# Nanobody substitutions at a strand-and-loop surface of ERCC4

The site on ERCC4 from Comamonadaceae poses a problem of mixed chemistry. Nonpolar proline, isoleucine, valine and leucine residues lie among acidic side chains, a histidine and exposed backbone groups. A binder must cover the nonpolar surface while replacing the hydrogen bonds that the polar groups make with water.

The target sequence, possibly a single domain of the protein: MAGKFPISVDMREQRSGVTQILERSQVVSVEYVELAVGDFVLSHDVVVERKEATDMINSILDRRLFGQVAQMKANYTRPIILIEGDIFNTRSAINPDALRGALSWLTVIEGVGLLHSRSAAETASFIEVATRHAQEGLGYDNPLRGSKPKDLAVLAHFAVEGLPGCGPGTAKKLLGHFGSAERVFAASVDELCAVKGIGRKTADQIRELLSFTVARS

The starting nanobody (VHH): DVQLVESGGGLVQPGGSLRLSCAASGRDFSSRSMGWFRQAPGKAREFVVAILGRGGGDDAVSLEGRFTISRDNAKNTVYLQINSLRPEDTAVYYCASILFASRRLIGRPSQYQYWGQGTLVTVSS

Backbone model:
């Protein structure tokens, strides 16, 4: 079916309100799978564990959350916990500091994505958007580096600073010695070592990069 | 609802090469992770090679370098190239599929939801 993004949904989630909405989605198509961890797999990298507020609290109290997070991180590079409902406004007697501690542990220590949703409809809407991002991205390749300088003199330094072991000081020495980025990139190990502050180890790393042949498509 | 049909098995001499094919039906083929497994008589099913689907960067994981996997998304087909065949390669070879495989568990048969019927490869002089 053209235009829809497939997602894997755990069999145990099949009768939830979220899944019923997703089955009618014009954005995603649902395939049910027995997942070892997580509720929704949006790509090879992105997994979402949906926890209703009471389930979140229970998983903190019985320590299941910690094992679930470890499993998610072992299998996916972008795990997300989505809390549906308000965990600070339940009938549980859990200490609010324990809740804050768990949320801080998730985000600050483990680096896990944390999202809140008020309803199954909002959860479904998040899944649709996150799936588009996970499978299509933002419609362009992300650059490895941020903005580039516009002035050529600065841009030459910027280019040389991309070499292994080459911070701003080293790049200045290289450009001062060779006169241009072209000449720096063409220099042999012996020529690089002639520059004060450049040892053979750094020169070898530079030449290893510059002679590396990428797989041709 | 995916169906997988393997072909290309047969009798080959040691040192030869063989290419197996797996034709897949159903939707979203380009997104699916595909794997090859084998099972010799009296032994457990063994991982051979797998390739991730779209978003997985054409990453392939192989038992050894003699096994190469490739896919043709226009034909909904995945291939297993076996080079330098040895008698221990004698087995039934199975194609397997799942939408998104975990990279760390891609070699586990339990990660795959759909399986073909298998094609027999016999390596004998």

All structures and binding outcomes here are computed predictions, with no assay behind them. Numbering runs sequentially along each chain and follows no antibody scheme. Each mutant is built on, and compared with, the best design so far.

## 1. G56H and Q113V

G56H in CDR2 and Q113V in CDR3 are together expected to hurt binding. H56 rests against target H44, but V113 cannot form glutamine's hydrogen bond to the backbone of target Y32, and the binder shifts. The lost bond may contribute, though neither substitution is tested alone. The starting design is retained.

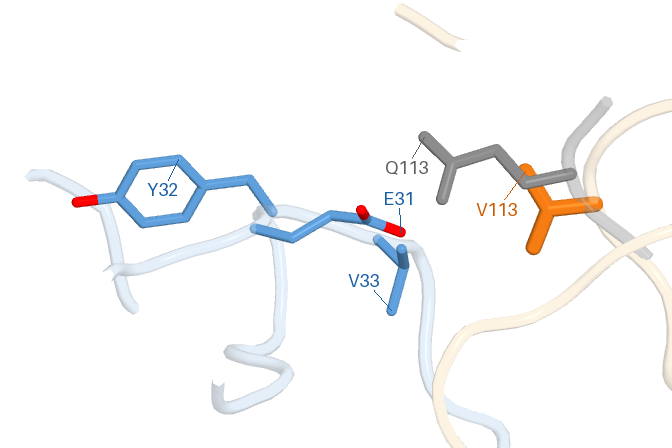
Q113V beside target E31, Y32 and V33, with the old side chain gray, the new one orange and target residues blue. Each close-up shows one of several predicted models, with close polar atoms joined by dashes; the text goes by what most predictions agree on, which may be fewer bonds.

## 2. S33Q and L99I

Pairing S33Q in CDR1 with L99I in CDR3 is expected to hurt greatly. Originally, L99 lies against target P6, I7 and E31, while S33 grazes target H44. The mutant has no reliable placement, so crowding by glutamine or a poorer fit of isoleucine is only an inference.

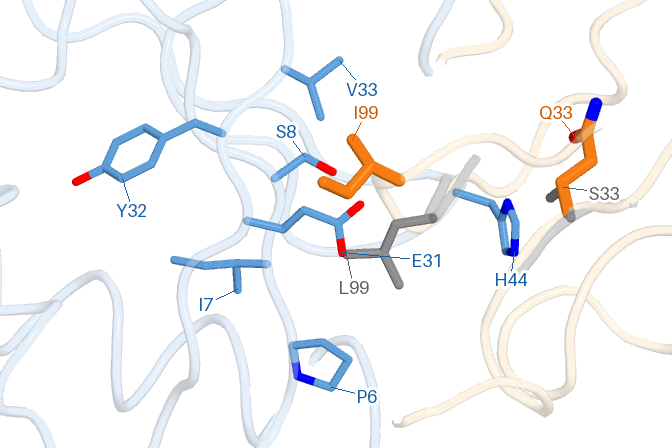
L99I and S33Q, overlaid on the earlier pose, with target P6, I7, S8, E31, Y32, V33 and H44.

## 3. R54G and G56N

The CDR2 substitutions R54G and G56N are expected to make little difference. Both positions initially skim target H44, and neither holds a lasting contact in the shifted complex. They appear to contribute little at this stage, and the starting design stays.

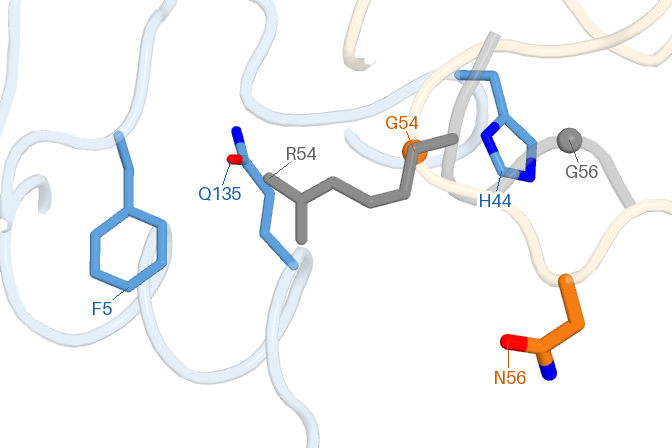
R54G and G56N near target F5, H44 and Q135.

## 4. R32D and L105N

R32D in CDR1, with L105N in CDR3, is expected to hurt severely. Beforehand, R32 forms a salt bridge with target E31, and L105 only brushes target N75. Aspartate would set like charges together, a plausible reason why no dependable complex emerges.

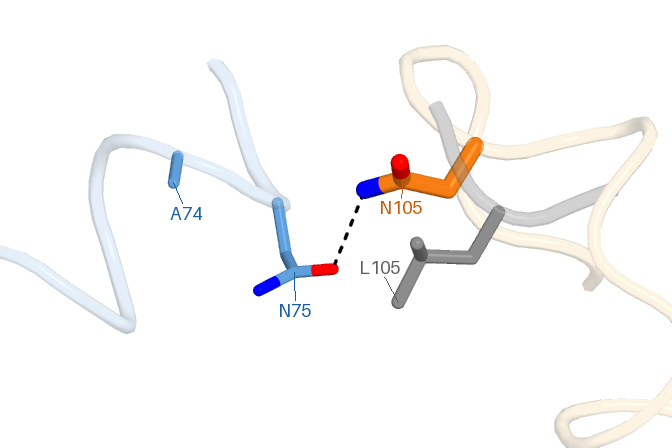
L105N beside target A74 and N75.

## 5. L99I and F100Y

Within CDR3, L99I and F100Y are expected to hurt. Y100 gains target P6 and a hydrogen bond to target Q135, but gives up phenylalanine's contacts with target V41 and L42. I99 keeps target P6, trading I7 and E31 for a backbone hydrogen bond with S8. Binder Q113 also loses its hydrogen bond. New contacts around target K73, N75 and Y76 apparently fail to compensate.

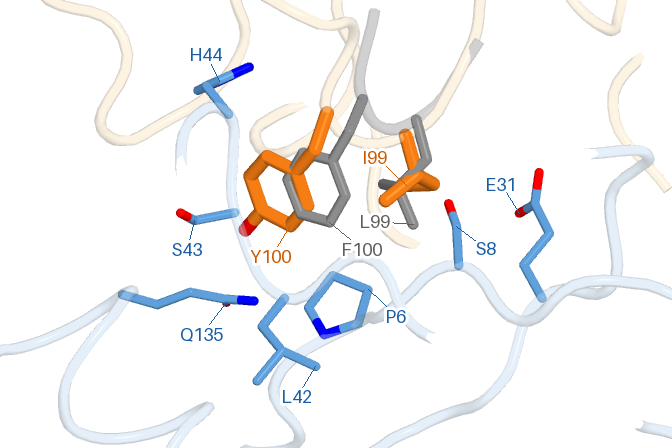
F100Y and L99I among target P6, S8, E31, L42, S43, H44 and Q135.

## 6. L52W and F100S

Combining L52W in CDR2 with F100S in CDR3 is expected to hurt badly. Serine is probably too small and polar to replace phenylalanine across target V41 to H44, and tryptophan may crowd target H44 where leucine sat. Either could explain why the binder cannot be placed with confidence.

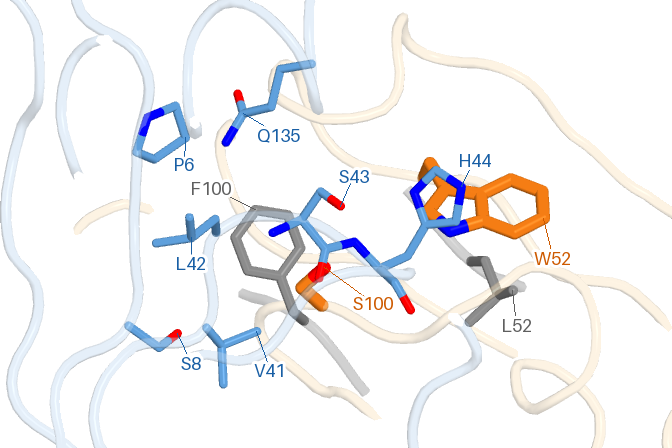
F100S and L52W with target P6, S8, V41, L42, S43, H44 and Q135.

## 7. L99S and R103L

The CDR3 pair L99S and R103L is expected to hurt substantially. It removes both the leucine covering target P6, I7 and E31 and the arginine paired with target D45. The mutant's position is uncertain, and lost nonpolar burial cannot be separated from lost charge pairing.

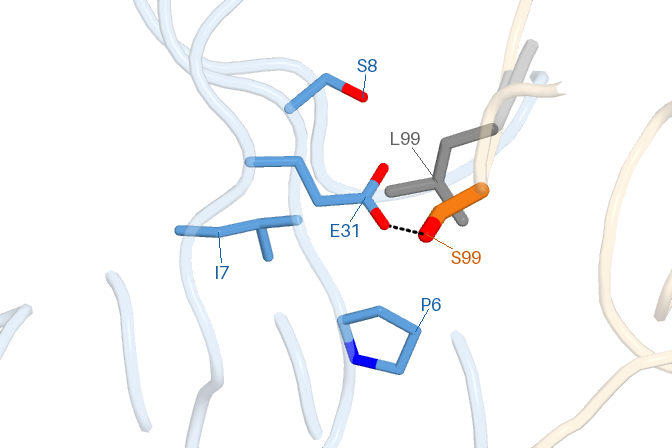
L99S beside target P6, I7, S8 and E31.

## 8. I98V and Q113R

Together, I98V and Q113R in CDR3 are expected to hurt sharply. In the starting design, I98 lightly touches target V33 and Q113 bonds to the backbone of target Y32. Valine shortens one side chain, while arginine lengthens and charges the other. Either may spoil the fit along this strand, but no trustworthy complex shows how.

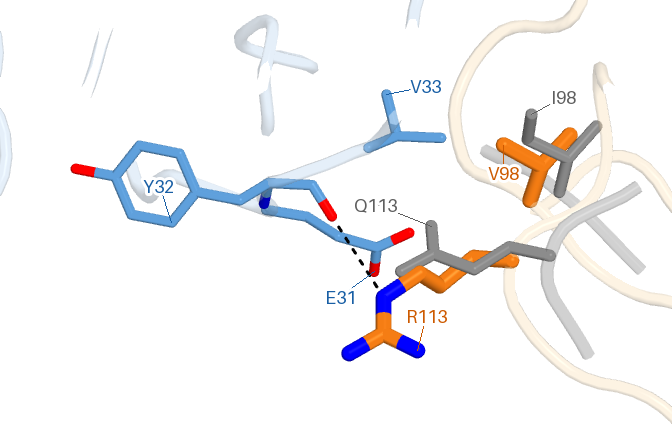
Q113R and I98V along target E31, Y32 and V33.

## 9. S33H and Y114L

S33H in CDR1 plus Y114L in CDR3 is expected to hurt greatly. Leucine lacks the ring and hydroxyl with which Y114 leans on and hydrogen-bonds to target E31. Histidine, like glutamine in mutant 2, may be too bulky near target H44. The prediction settles on no clear arrangement.

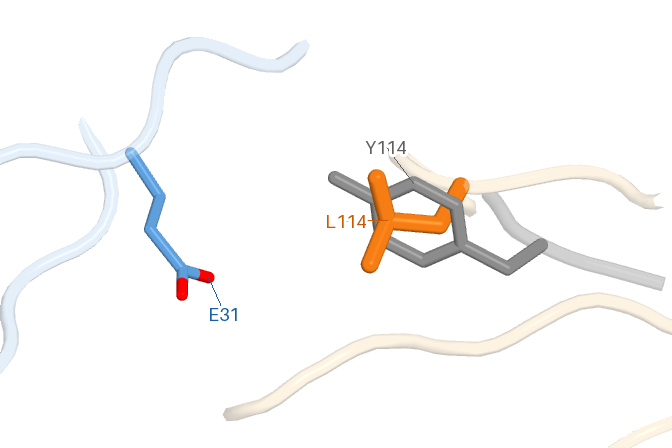
Y114L next to target E31.

## 10. R32F and G56S

Introducing R32F in CDR1 and G56S in CDR2 is expected to hurt heavily. Phenylalanine cannot pair with the charge of target E31, and serine replaces a flexible glycine near target H44. As in mutant 4, no convincing complex remains, which suggests that the R32 salt bridge matters without isolating it.

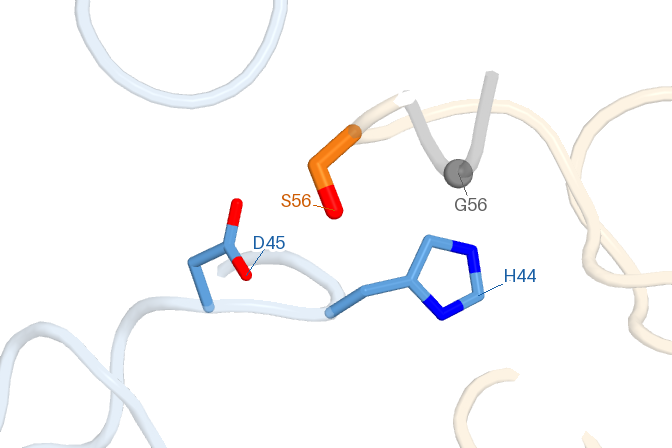
G56S, overlaid on the earlier pose, with target H44 and D45.

## 11. F100H and Q113V

Little change is expected from F100H and Q113V in CDR3. H100 keeps target S43 and H44, loses V41 and L42, and hydrogen-bonds to target Q135 and the P6 backbone. V113 has no stable contact, but other binder residues engage target S29, K73 and Y76. These gains may offset the missing Q113 bond. The starting design remains the best design so far.

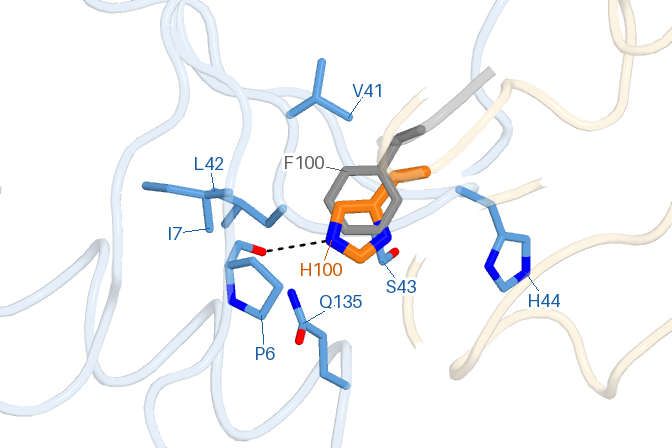
F100H among target P6, I7, V41, L42, S43, H44 and Q135.

## 12. R27Y and L52F

The aromatic substitutions R27Y in CDR1 and L52F in CDR2 are expected to hurt. Y27 settles against target M1, which arginine scarcely reached, and F52 keeps leucine's contact with target H44. The cost may be indirect: although L105 gains target N75, D28 leaves target P6 and Y114 loses its hydrogen bond to target E31.

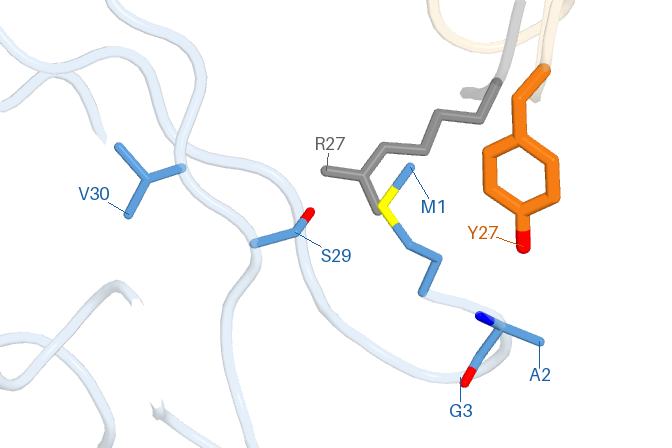
R27Y near target M1, A2, G3, S29 and V30.

## 13. S31I and S33A

In CDR1, S31I and S33A are expected to help. Where serine only grazed target P6, I31 packs against it and makes a backbone hydrogen bond with target H44. A33, like S33, remains marginal to target H44. Nonpolar cover for the proline ring is a plausible explanation, though alanine may contribute. Both substitutions are carried forward.

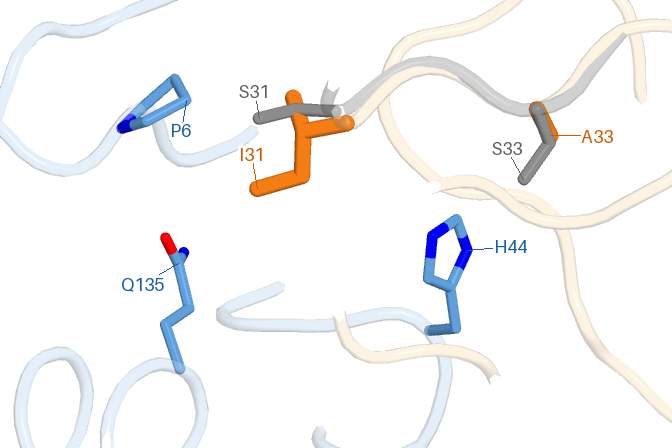
S31I and S33A with target P6, H44 and Q135, the old binder overlaid on the new pose.

## 14. F100L and A101L

Adding F100L and A101L in CDR3 is expected to help. L100 preserves the contacts with target V41 to H44 and adds I7, perhaps because leucine fits more closely than a flat ring. L101 retains alanine's backbone hydrogen bond to target H44. Nearby, S102 shifts its packing from target N75 to Y76, and R104 engages both. The pair shares the credit, and this mutant becomes the best design so far.

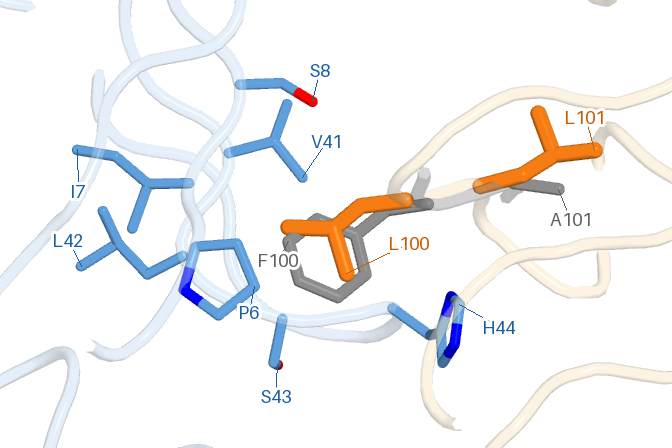
F100L and A101L among target P6, I7, S8, V41, L42, S43 and H44.

## 15. I31S and L101A

The reversions I31S and L101A are expected to hurt. S31 gives up isoleucine's packing against target P6 and Q135 and its backbone bond to H44, while A101 keeps its own. L99 loses target I7, L100 loses target H44, and R104 loses its bond to target Y76, although R103 engages target H44 and D45. One or both larger side chains may therefore support neighboring contacts, and both are retained.

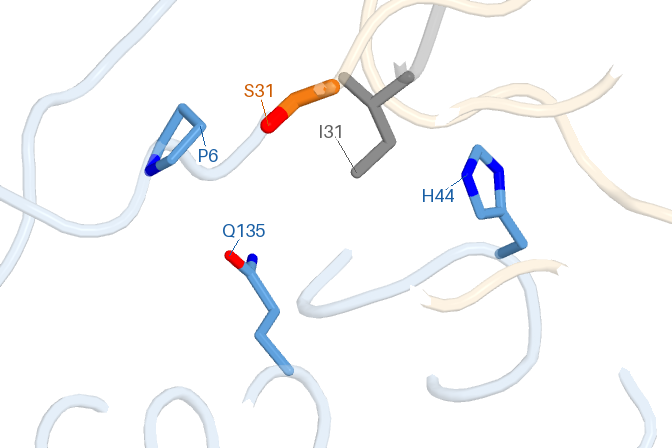
I31S beside target P6, H44 and Q135.

## 16. L100Q and L105S

L100Q and L105S, both in CDR3, are expected to hurt severely. Polar side chains replace leucines lying against target I7 and V41 to H44, and against target N75, respectively. No reliable complex results, possibly because too much nonpolar contact is lost.

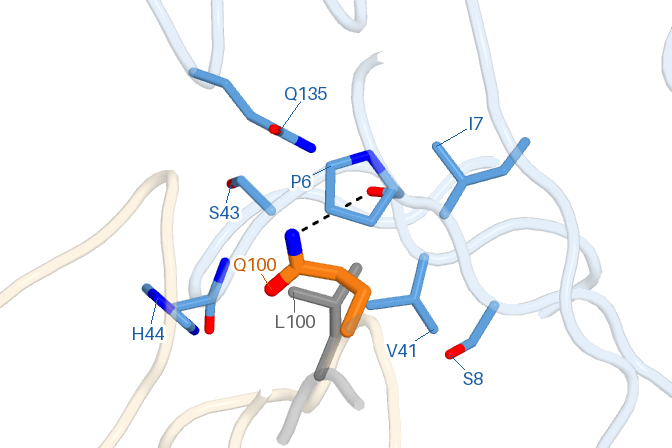
L100Q among target P6, I7, S8, V41, S43, H44 and Q135.

## 17. G53Q and L101Y

Combining G53Q in CDR2 with L101Y in CDR3 is expected to hurt greatly. G53 and L101 both hydrogen-bond to target H44 through the backbone. Larger side chains may obstruct that close approach, but the mutant's placement is too uncertain to confirm this.

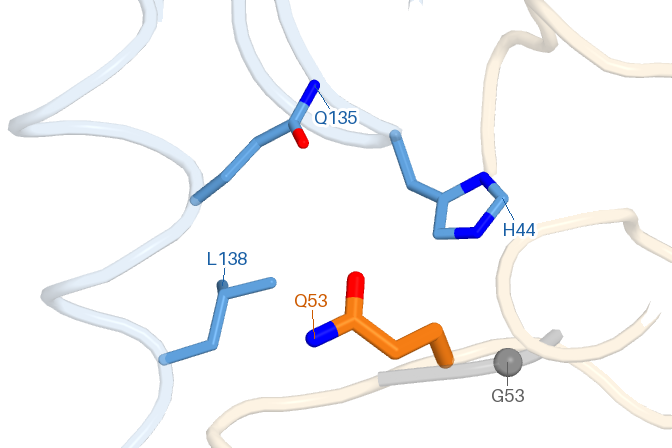
G53Q, overlaid on the earlier pose, with target H44, Q135 and L138.

## What the predictions favor

The best design overall is mutant 14, carrying S31I, S33A, F100L and A101L. It is predicted to bind far better than the starting design, with moderate confidence in its interface.

Its sequence: DVQLVESGGGLVQPGGSLRLSCAASGRDFSIRAMGWFRQAPGKAREFVVAILGRGGGDDAVSLEGRFTISRDNAKNTVYLQINSLRPEDTAVYYCASILLLSRRLIGRPSQYQYWGQGTLVTVSS

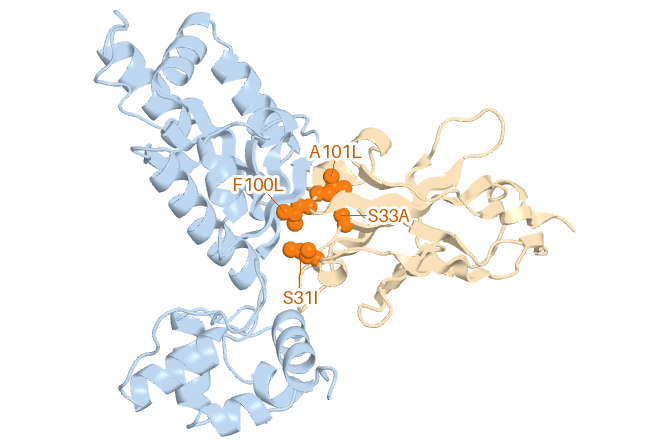
The final complex, with the target pale blue, the binder pale orange and side chains that differ from the start as orange spheres.

The predictions favor an aliphatic center, with binder I31 on target P6, L99 on target P6 and I7, and L100 across target I7 and V41 to H44. Histidine at binder position 100 appears tolerable, possibly because it offers both a ring and hydrogen bonds. Around this center, the favored design answers target E31 with a positive R32 and a hydrogen-bonding Y114. Binder I31, G53 and L101 make backbone hydrogen bonds with target H44, and R54 pairs with target D45. Polar S102, R104 and Q113 bond to the target's backbone.

The predictions disfavor mutants that remove the charge at binder position 32, replace L99 or Y114, put serine or glutamine at 100, or add bulk at 33, 52 or 53 near target H44. Because every mutant changes two residues, these preferences for individual positions remain inferences.